Computed Mutations at a Nanobody Interface with a Fibrillin-Domain Protein

The target is the plastid lipid-associated protein/fibrillin conserved domain-containing protein from Fistulifera solaris.

Target sequence: MPSRKSVAFLLVWSFISTSCQAFNVLQRVSPKAPLKQQLLQLCRQKPERATIESYVDQLAPLSPVQATAASPLLQKKWKLQYTTEKEINLFIDQGWSPPGSIYQIIDGNRLENCIPFVNGGSLGVQGTLSIPDRAGQRTNFVFSEATLDLGRWGSYRIPPVGQGWFDTLYLDRDLRIDINSRNDLLICTAER

Starting nanobody, numbered sequentially from its first residue: EVQLLESGGGLVQPGGSLRLSCAASGRTFSRLLIGWFRQAPGKGREFVATIFVPFSATYYGDSVKGRFTISRDNSKNTAYLQMNSLRAEDTAVYYCAALATVEDDSGNYNSLDYWGQGTQVTVSS

Predicted structure:
């Protein structure tokens, strides 16, 4: 039997707040476009947190959406470009999950997180979202179910224990920047 | 490259116990998905047990849950399978197996499976 503490700990830390993507600036020059492009390029270079935070501090006031939690722009598949969450980075650093492959789907009040594995397996986690107030940045979540698929090495349904919140500090159609209840930073891009 | 060498098999009576060992050589033992499979004559390989390193969690096939315990000792580069309450249907060649992750020259990640030579376990009255 898998350890409930080990799985619940990783699920809470890994999926309190996840997913970001690269932005596209096709026919526009705006004051924020060089910052977004520079941030996403930096995310590919294993940057120090402080350097990332400098870009986040400049981008957050430029967010086209201020009440981000209620925005329909959240309703999509988000790919993770950068995080400070140690557990997610462990999967990447050990080669279990390719960089850029981790994603989150938000669909109504439903949340699905996925860490795909190179052997064709995955860790999938599902949860439910709620918004504590309509004008804010905060989304609350509660995890309900997790499945660890190890391919020929077995597939296991795990009841996750976890809840938390994330504040979406910047949101446009292509880029999402969150800080979560564990003080972890996440930068995500939309997948079309 | 990872090499796996099993030991500890043998003849045992029903209800008895055995402890299998799998010595791994290579630079990445602590990062491997490591486990045990078994193959009875004329049958395919059946999953027995594994340790999933990111969680440090153990998982078992339905036929052995509650009777078998997998563990590892990273200081000895060795995984163990403690088999208790053995039954005739546990008779098989037991293989240590490992899955390692490898980044190729193009930056793509792949997985590679490694297998030991096998050790015979025979449960007979």
């Amino acid at each position: 039997m898998p350890s409930r503490k080990s799985v619940a700990f990783l699920l809470v830390w890994s999926f309190i707040s996840t997913s970001c993507q690269a932005f596209n600036v096709l026919q526009r020059v705006s004051p924020k476009a060089p910052l977004k492009q520079q941030l996403l390029q930096l995310c590919r270079q294993k940057p120090e947190r402080a350097t990332i935070e400098s870009y986040v501090d400049q981008l957050a006031p430029l967010s086209p959406v201020q009440a981000t939690a209620a925005s329909p722009l959240l309703q999509k598949k988000w790919k993770l470009q950068y995080t400070t969450e140690k557990e997610i980075n462990l999967f990447i650093d050990q080669g279990w999950s390719p960089p850029g492959s981790i994603y989150q789907i938000i669909d109504g009040n439903r949340l699905e997180n996925c860490i795909p594995f190179v052997n064709g397996g995955s860790l999938g986690v599902q949860g439910t979202l709620s918004i504590p107030d309509r004008a804010g940045q905060r989304t609350n979540f509660v995890f309900s179910e997790a499945t660890l698929d190890l391919g020929r090495w077995g597939s296991y349904r795990i009841p996750p224990v976890g809840q938390g919140w994330f504040d979406t500090l910047y949101l446009d159609r292509d880029l999402r920047i969150d800080i979560n209840s564990r003080n972890d930073l996440l930068i995500c891009t939309a997948e079309r | 490259e990872v090499q796996l060498l099993e030991s500890g098999g043998g003849l045992v009576q029903p209800g008895g116990s055995l402890r299998l060992s799998c010595a791994a050589s290579g630079r990445t033992f602590s990062r491997l998905l490591i486990g045990w499979f078994r193959q009875a004559p004329g049958k395919g390989r059946e999953f027995v047990a594994t340790i999933f390193v990111p969680f440090s969690a153990t998982y078992y096939g339905d036929s052995v849950k509650g009777r078998f315990t997998i563990s590892r000792d990273n200081s000895k580069n060795t995984a163990y399978l403690q088999m208790n309450s053995l039954r005739a249907e546990d008779t098989a060649v037991y293989y240590c197996a490992a899955l390692a992750t490898v980044e190729d020259d193009s930056g793509n990640y792949n997985s590679l499976d490694y297998w030991g030579q096998g050790t015979q376990v025979t449960v007979s009255s």

The structures and the binding outcomes below were all computed; no laboratory measurement of affinity supports them.

Step 1. The mutation was L33A, in CDR1, made in the parent (the best design so far, here the starting nanobody). It was predicted to be detrimental to binding, and the parent was kept. L33 had lain against the target's W96 and W153; A33 reached only W96. Nearby, binder residue T50 also lost its contact with W153. The likely reason is size: alanine offers too little hydrophobic surface to cover a tryptophan.

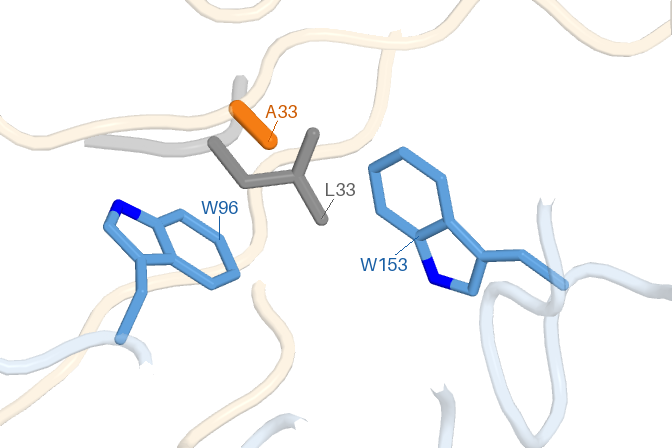
L33A in close-up, with the old side chain in gray, the new one in orange and the target's W96 and W153 in blue. Throughout, dashed lines are the polar contacts of just the one model drawn; the text follows the consensus of the predictions, so the two can differ.

Step 2. The mutations were Y59W, in CDR2, plus S111D, in CDR3. Predicted affinity for the target was reduced, so the parent stayed. Y59 had touched the target's L148 and Y156; W59 met V7, L148 and I158 instead. D111 kept the contact of S111 with N119 and added a salt bridge to R152. The binder also shifted on the target, and F52 lost F117 and L148. The contacts do not show which mutation did the harm, only that a new salt bridge was not enough to prevent it.

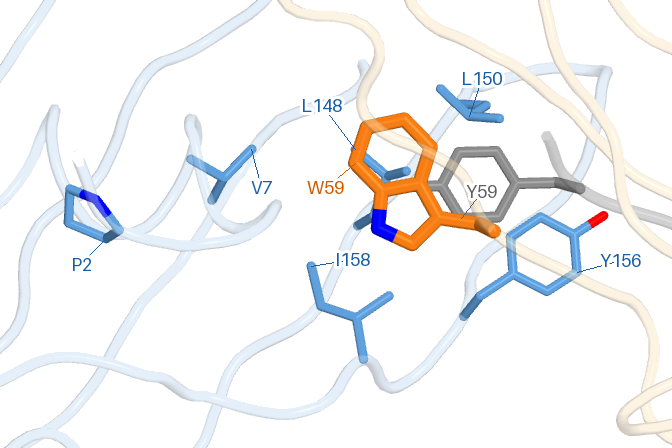
Y59W in close-up, with the target's P2, V7, L148, L150, Y156 and I158.

Step 3. The mutations were Y59W plus T101V, the second in CDR3. The binder was expected to bind about as before, and the parent was kept. W59 lay against the target's L148 and I158. T101 had used its side chain to hydrogen-bond to the backbone of Q94; V101 could not, but still touched G95, W96 and V118. Valine is close to threonine in size, which probably preserved those contacts. The binder shifted here too, and F52 again lost F117 and L148, so those losses alone do not account for step 2.

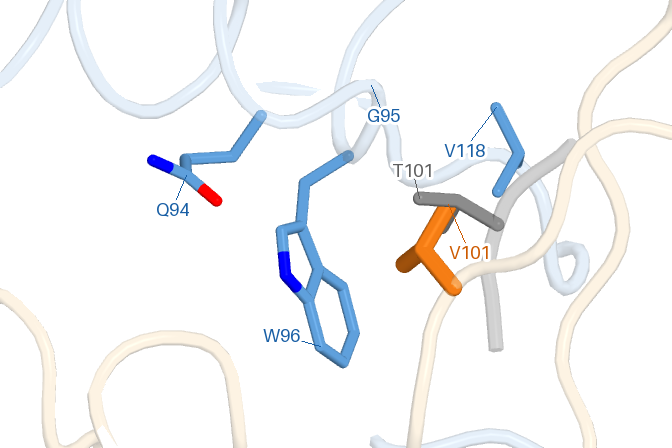
T101V in close-up, with the target's Q94, G95, W96 and V118.

Step 4. The mutation was D113Y, near the end of CDR3. It was predicted to be detrimental to binding, and the parent was kept. D113 had formed a salt bridge with the target's R152, the only one in the parent's interface. Y113 still rested against R152 but carried no charge to pair with it, and that is the probable cost.

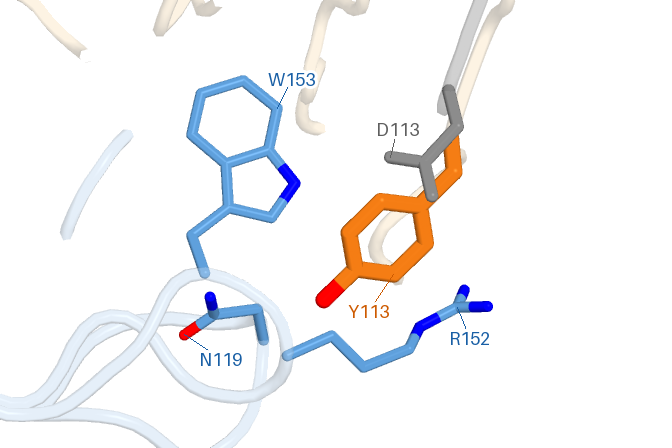
D113Y in close-up, with the target's N119, R152 and W153.

Step 5. The mutation was R31L, in CDR1. Predicted affinity for the target improved by a large margin, and R31L was carried forward in a new parent. R31 had lain along the target's Q94, while L31 made only slight contact with W96. The neighboring S30 now hydrogen-bonded to Q94 and touched both Q94 and W96. The gain may therefore owe more to removing the long, charged arginine than to anything leucine itself contacts.

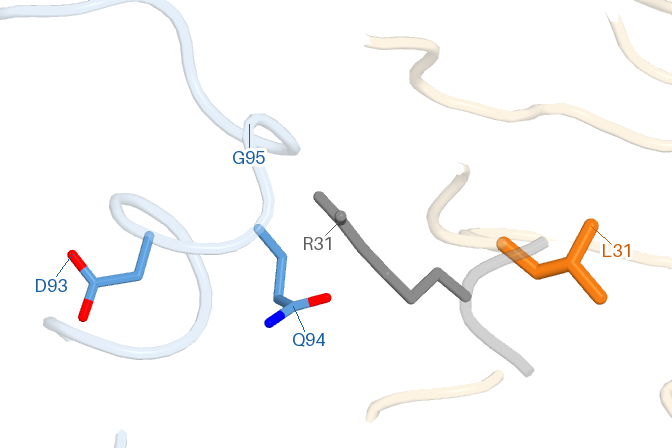
R31L in close-up, with the target's D93, Q94 and G95.

Step 6. The mutation was S111Y, in CDR3. The binder was predicted to bind about as tightly as before, and the parent was kept. S111 had touched the target's V118. Y111 kept that contact, reached N119 as well, and hydrogen-bonded through its side chain to the backbone of V118. These additions brought no predicted gain, and the contacts do not say why.

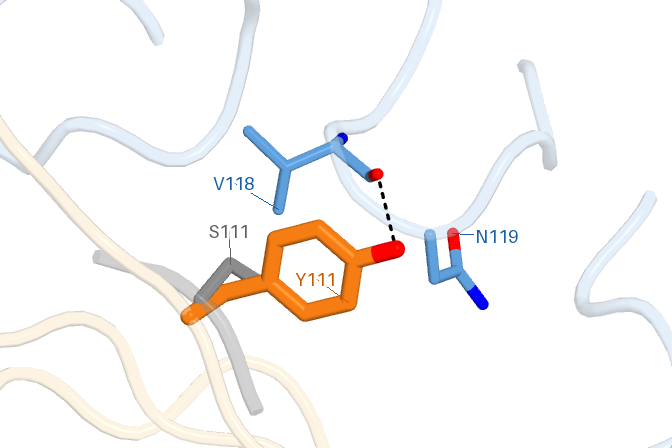
S111Y in close-up, with the target's V118 and N119.

Step 7. The mutation was F52M, in CDR2. It was predicted to be neutral for binding, and the parent was kept. F52 had covered the target's F91, F117, L148 and L150; M52 covered F91, W96 and L148. The binder shifted, S30 gave up its packing against Q94 and W96, and L33 regained W96. Methionine is also large and hydrophobic, which may be why the exchange came out even.

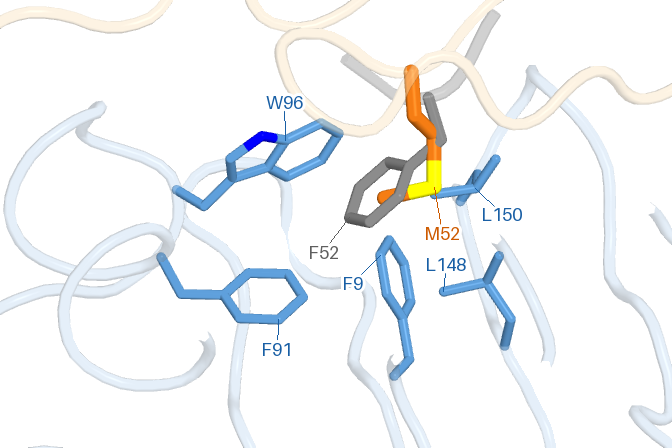
F52M in close-up, the old binder laid onto the new pose, with the target's F9, F91, W96, L148 and L150.

Step 8. The mutations were L33M, in CDR1, plus A97L, in CDR3. Predicted affinity for the target was greatly reduced, and the parent was kept. M33 met the same target residues as L33, L150 and W153, and L97 touched W153 just as A97 had. The contact list therefore does not explain so large a loss. One possibility is that the bulkier leucine at 97 crowds W153, but the two mutations were not tested apart.

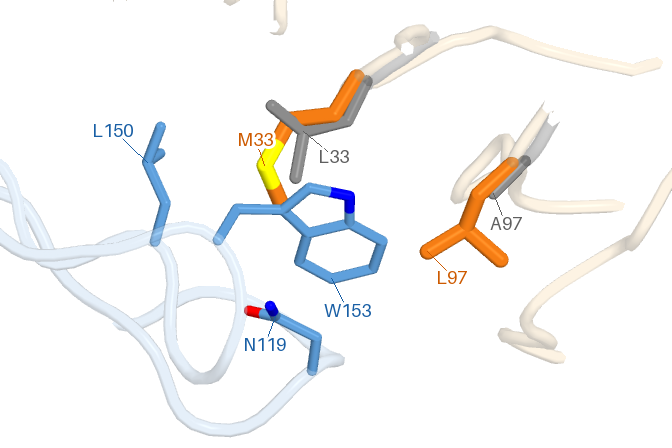
L33M and A97L in close-up, with the target's N119, L150 and W153.

Step 9. The mutations were L99F plus Y109W, both in CDR3. The binder was expected to bind about as before, and the parent was kept. L99 had touched the target's N119, and F99 added V118. Y109 had lain against G95, and W109 added Q94. Both replacements kept the hydrophobic or aromatic character of the originals, which fits the small predicted effect.

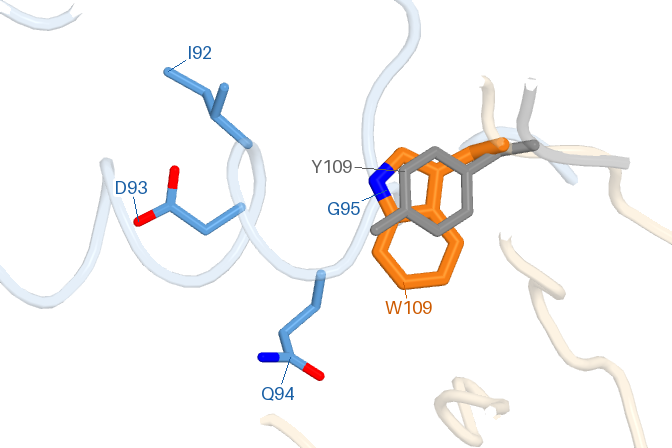
Y109W in close-up, the old binder laid onto the new pose, with the target's I92, D93, Q94 and G95.

Step 10. The mutations were L99D plus S111Y, both in CDR3. Together they were predicted to be beneficial for binding, and both were carried forward in a new parent. L99 had only touched the target's N119. D99 hydrogen-bonded to N119 and W153 and formed a salt bridge with R152, a natural partner for its negative charge. Y111 lay against V118 and N119. Since S111Y alone was neutral in step 6, L99D is the likelier source of the gain, though it was never tested alone.

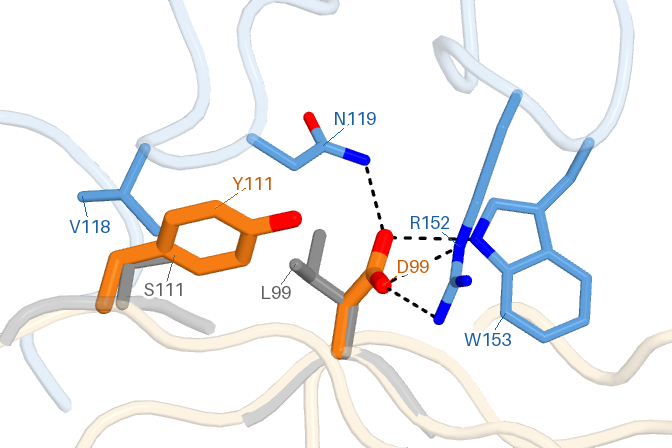
L99D and S111Y in close-up, the old binder laid onto the new pose, with the target's V118, N119, R152 and W153.

Step 11. The mutation was D113Y, tried again in the new parent. Predicted affinity for the target was essentially unchanged, and the parent was kept. As in step 4, the salt bridge between D113 and the target's R152 was lost, and Y113 merely rested against R152. This time D99 also paired with that arginine, which probably made the charge at 113 dispensable.

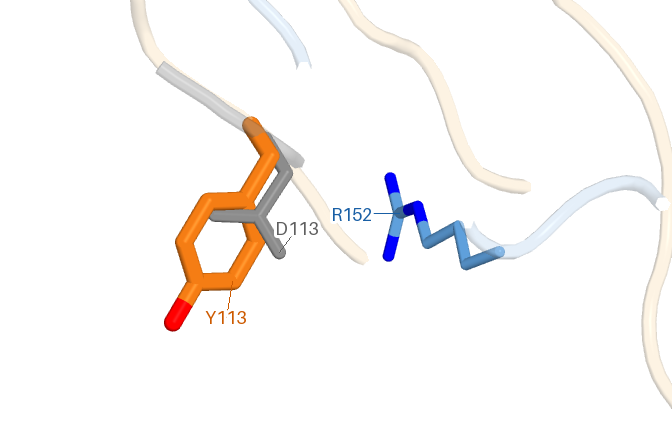
D113Y in close-up, in the parent that carries D99, with the target's R152.

Step 12. The mutation was L31T, in CDR1. The binder was predicted to bind about as before, and the parent was kept. The backbone of L31 had hydrogen-bonded to the target's W96. T31 made only glancing contact there, while the backbone of S30 took up a hydrogen bond to W96. Threonine, like leucine, is uncharged, so the result fits the idea that losing the arginine mattered more than gaining a leucine.

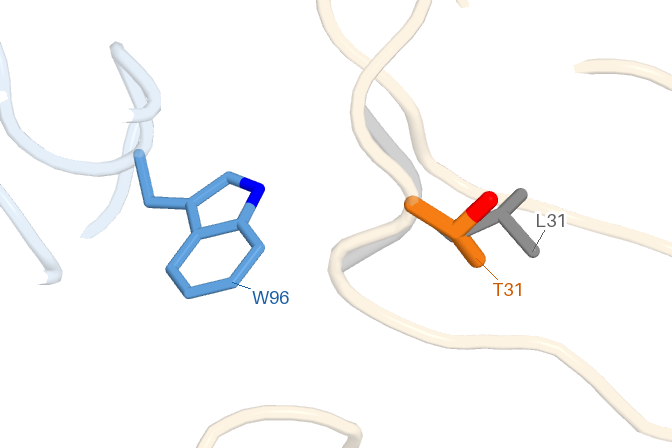
L31T in close-up, with the target's W96.

Step 13. The mutation was Y111L, in CDR3. It was predicted to be neutral for binding, and the parent was kept. L111 touched the same target residues as Y111, V118 and N119. Elsewhere D113 lost its salt bridge with R152, and S30 lost W96. The retained contacts at 111, with D99 still holding R152, may explain why little changed.

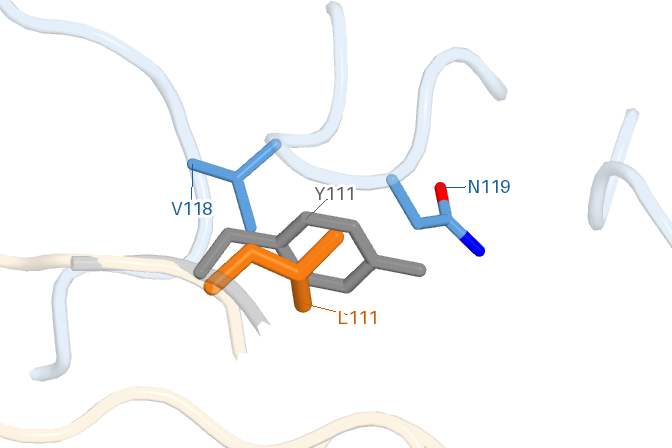
Y111L in close-up, with the target's V118 and N119.

Step 14. The mutations were Y111T plus D113Y, both in CDR3. Predicted affinity for the target was about the same, and the parent was kept. T111 still met the target's V118 and N119. Y113 gave up the salt bridge with R152 but stayed against it, touched N119, and hydrogen-bonded through its side chain to the N119 backbone. That new polar contact may have helped offset the lost charge pair.

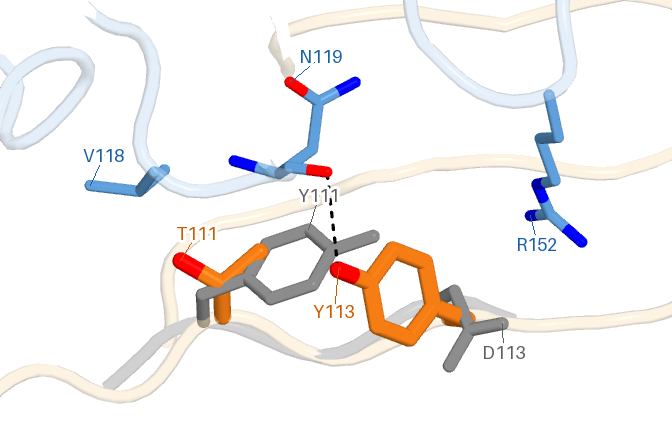
Y111T and D113Y in close-up, with the target's V118, N119 and R152.

Step 15. The mutation was A98M, in CDR3. The binder was expected to bind about as before, and the parent was kept. A98 had met the target only through a backbone hydrogen bond to R152, and M98 kept it. A bond made by the backbone does not depend directly on the side chain, which probably explains the tolerance.

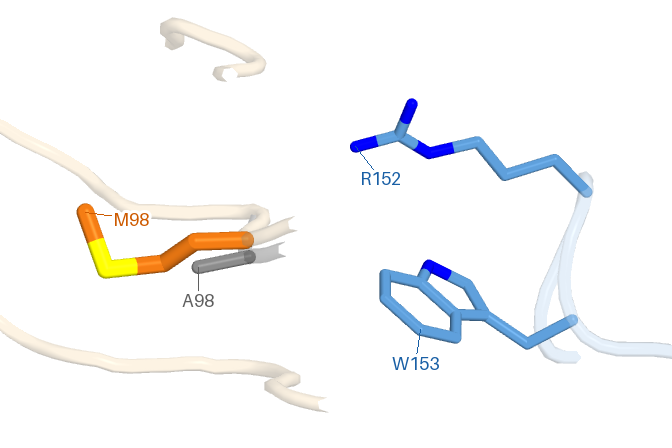
A98M in close-up, with the target's R152 and W153.

Step 16. The mutations were L33A, in CDR1, plus D99L, in CDR3. Together they were predicted to be detrimental to binding, and the parent was kept. A33 still touched the target's W153 but lost L150. L99 also touched W153 but lost N119, both hydrogen bonds and the salt bridge with R152. Lost hydrophobic surface and lost charge pairing could each contribute, and the pair does not separate them.

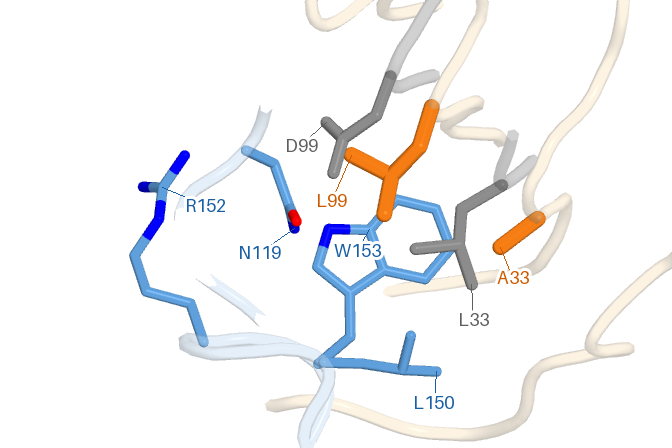
L33A and D99L in close-up, with the target's N119, L150, R152 and W153.

The overall best was the parent from step 10, carrying R31L, L99D and S111Y. It was predicted to bind far more tightly than the starting nanobody.

Final sequence: EVQLLESGGGLVQPGGSLRLSCAASGRTFSLLLIGWFRQAPGKGREFVATIFVPFSATYYGDSVKGRFTISRDNSKNTAYLQMNSLRAEDTAVYYCAADATVEDDSGNYNYLDYWGQGTQVTVSS

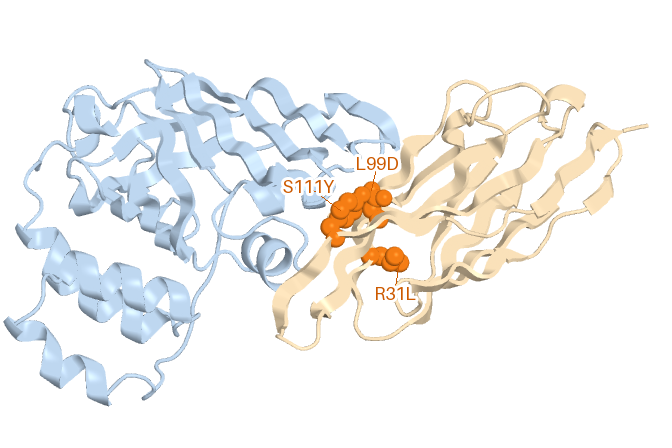
The whole final complex, with the target in pale blue, the binder in pale orange and the side chains that differ from the start as orange spheres.

What this target wants from a binder

The predictions favor a hydrophobic center flanked by well-placed polar contacts. At the center, the binder's L33, T50, A97, F37 and F47 surround the target's W153. Position 33 wants a full-sized hydrophobic side chain: alanine was unfavorable alone, and again alongside D99L. Position 97 is best left small, though the evidence is a single pair that also changed L33. Beside them, F52 covers F91, F117, L148 and L150, and methionine served about as well.

Position 99 faces N119, W153 and R152, and there the predictions favor aspartate. The support is good but indirect, because L99D was always judged alongside another mutation. An acidic residue at 113 also suits R152, but it seemed to matter only while D99 was absent.

Position 31 should avoid arginine; leucine and threonine were predicted to be equivalent. Position 111 accepts serine, tyrosine or leucine, and threonine was tolerated together with D113Y. Aspartate there is doubtful: it appeared only in the unfavorable pair with Y59W, a mutation that was neutral in its other pairing. Tryptophan at 59 or 109 brought no predicted gain.

The broader lesson is that adding contacts is not enough. The predictions favor keeping the hydrophobic center intact, matching R152 with a negative charge, and removing a charged side chain that has no good partner.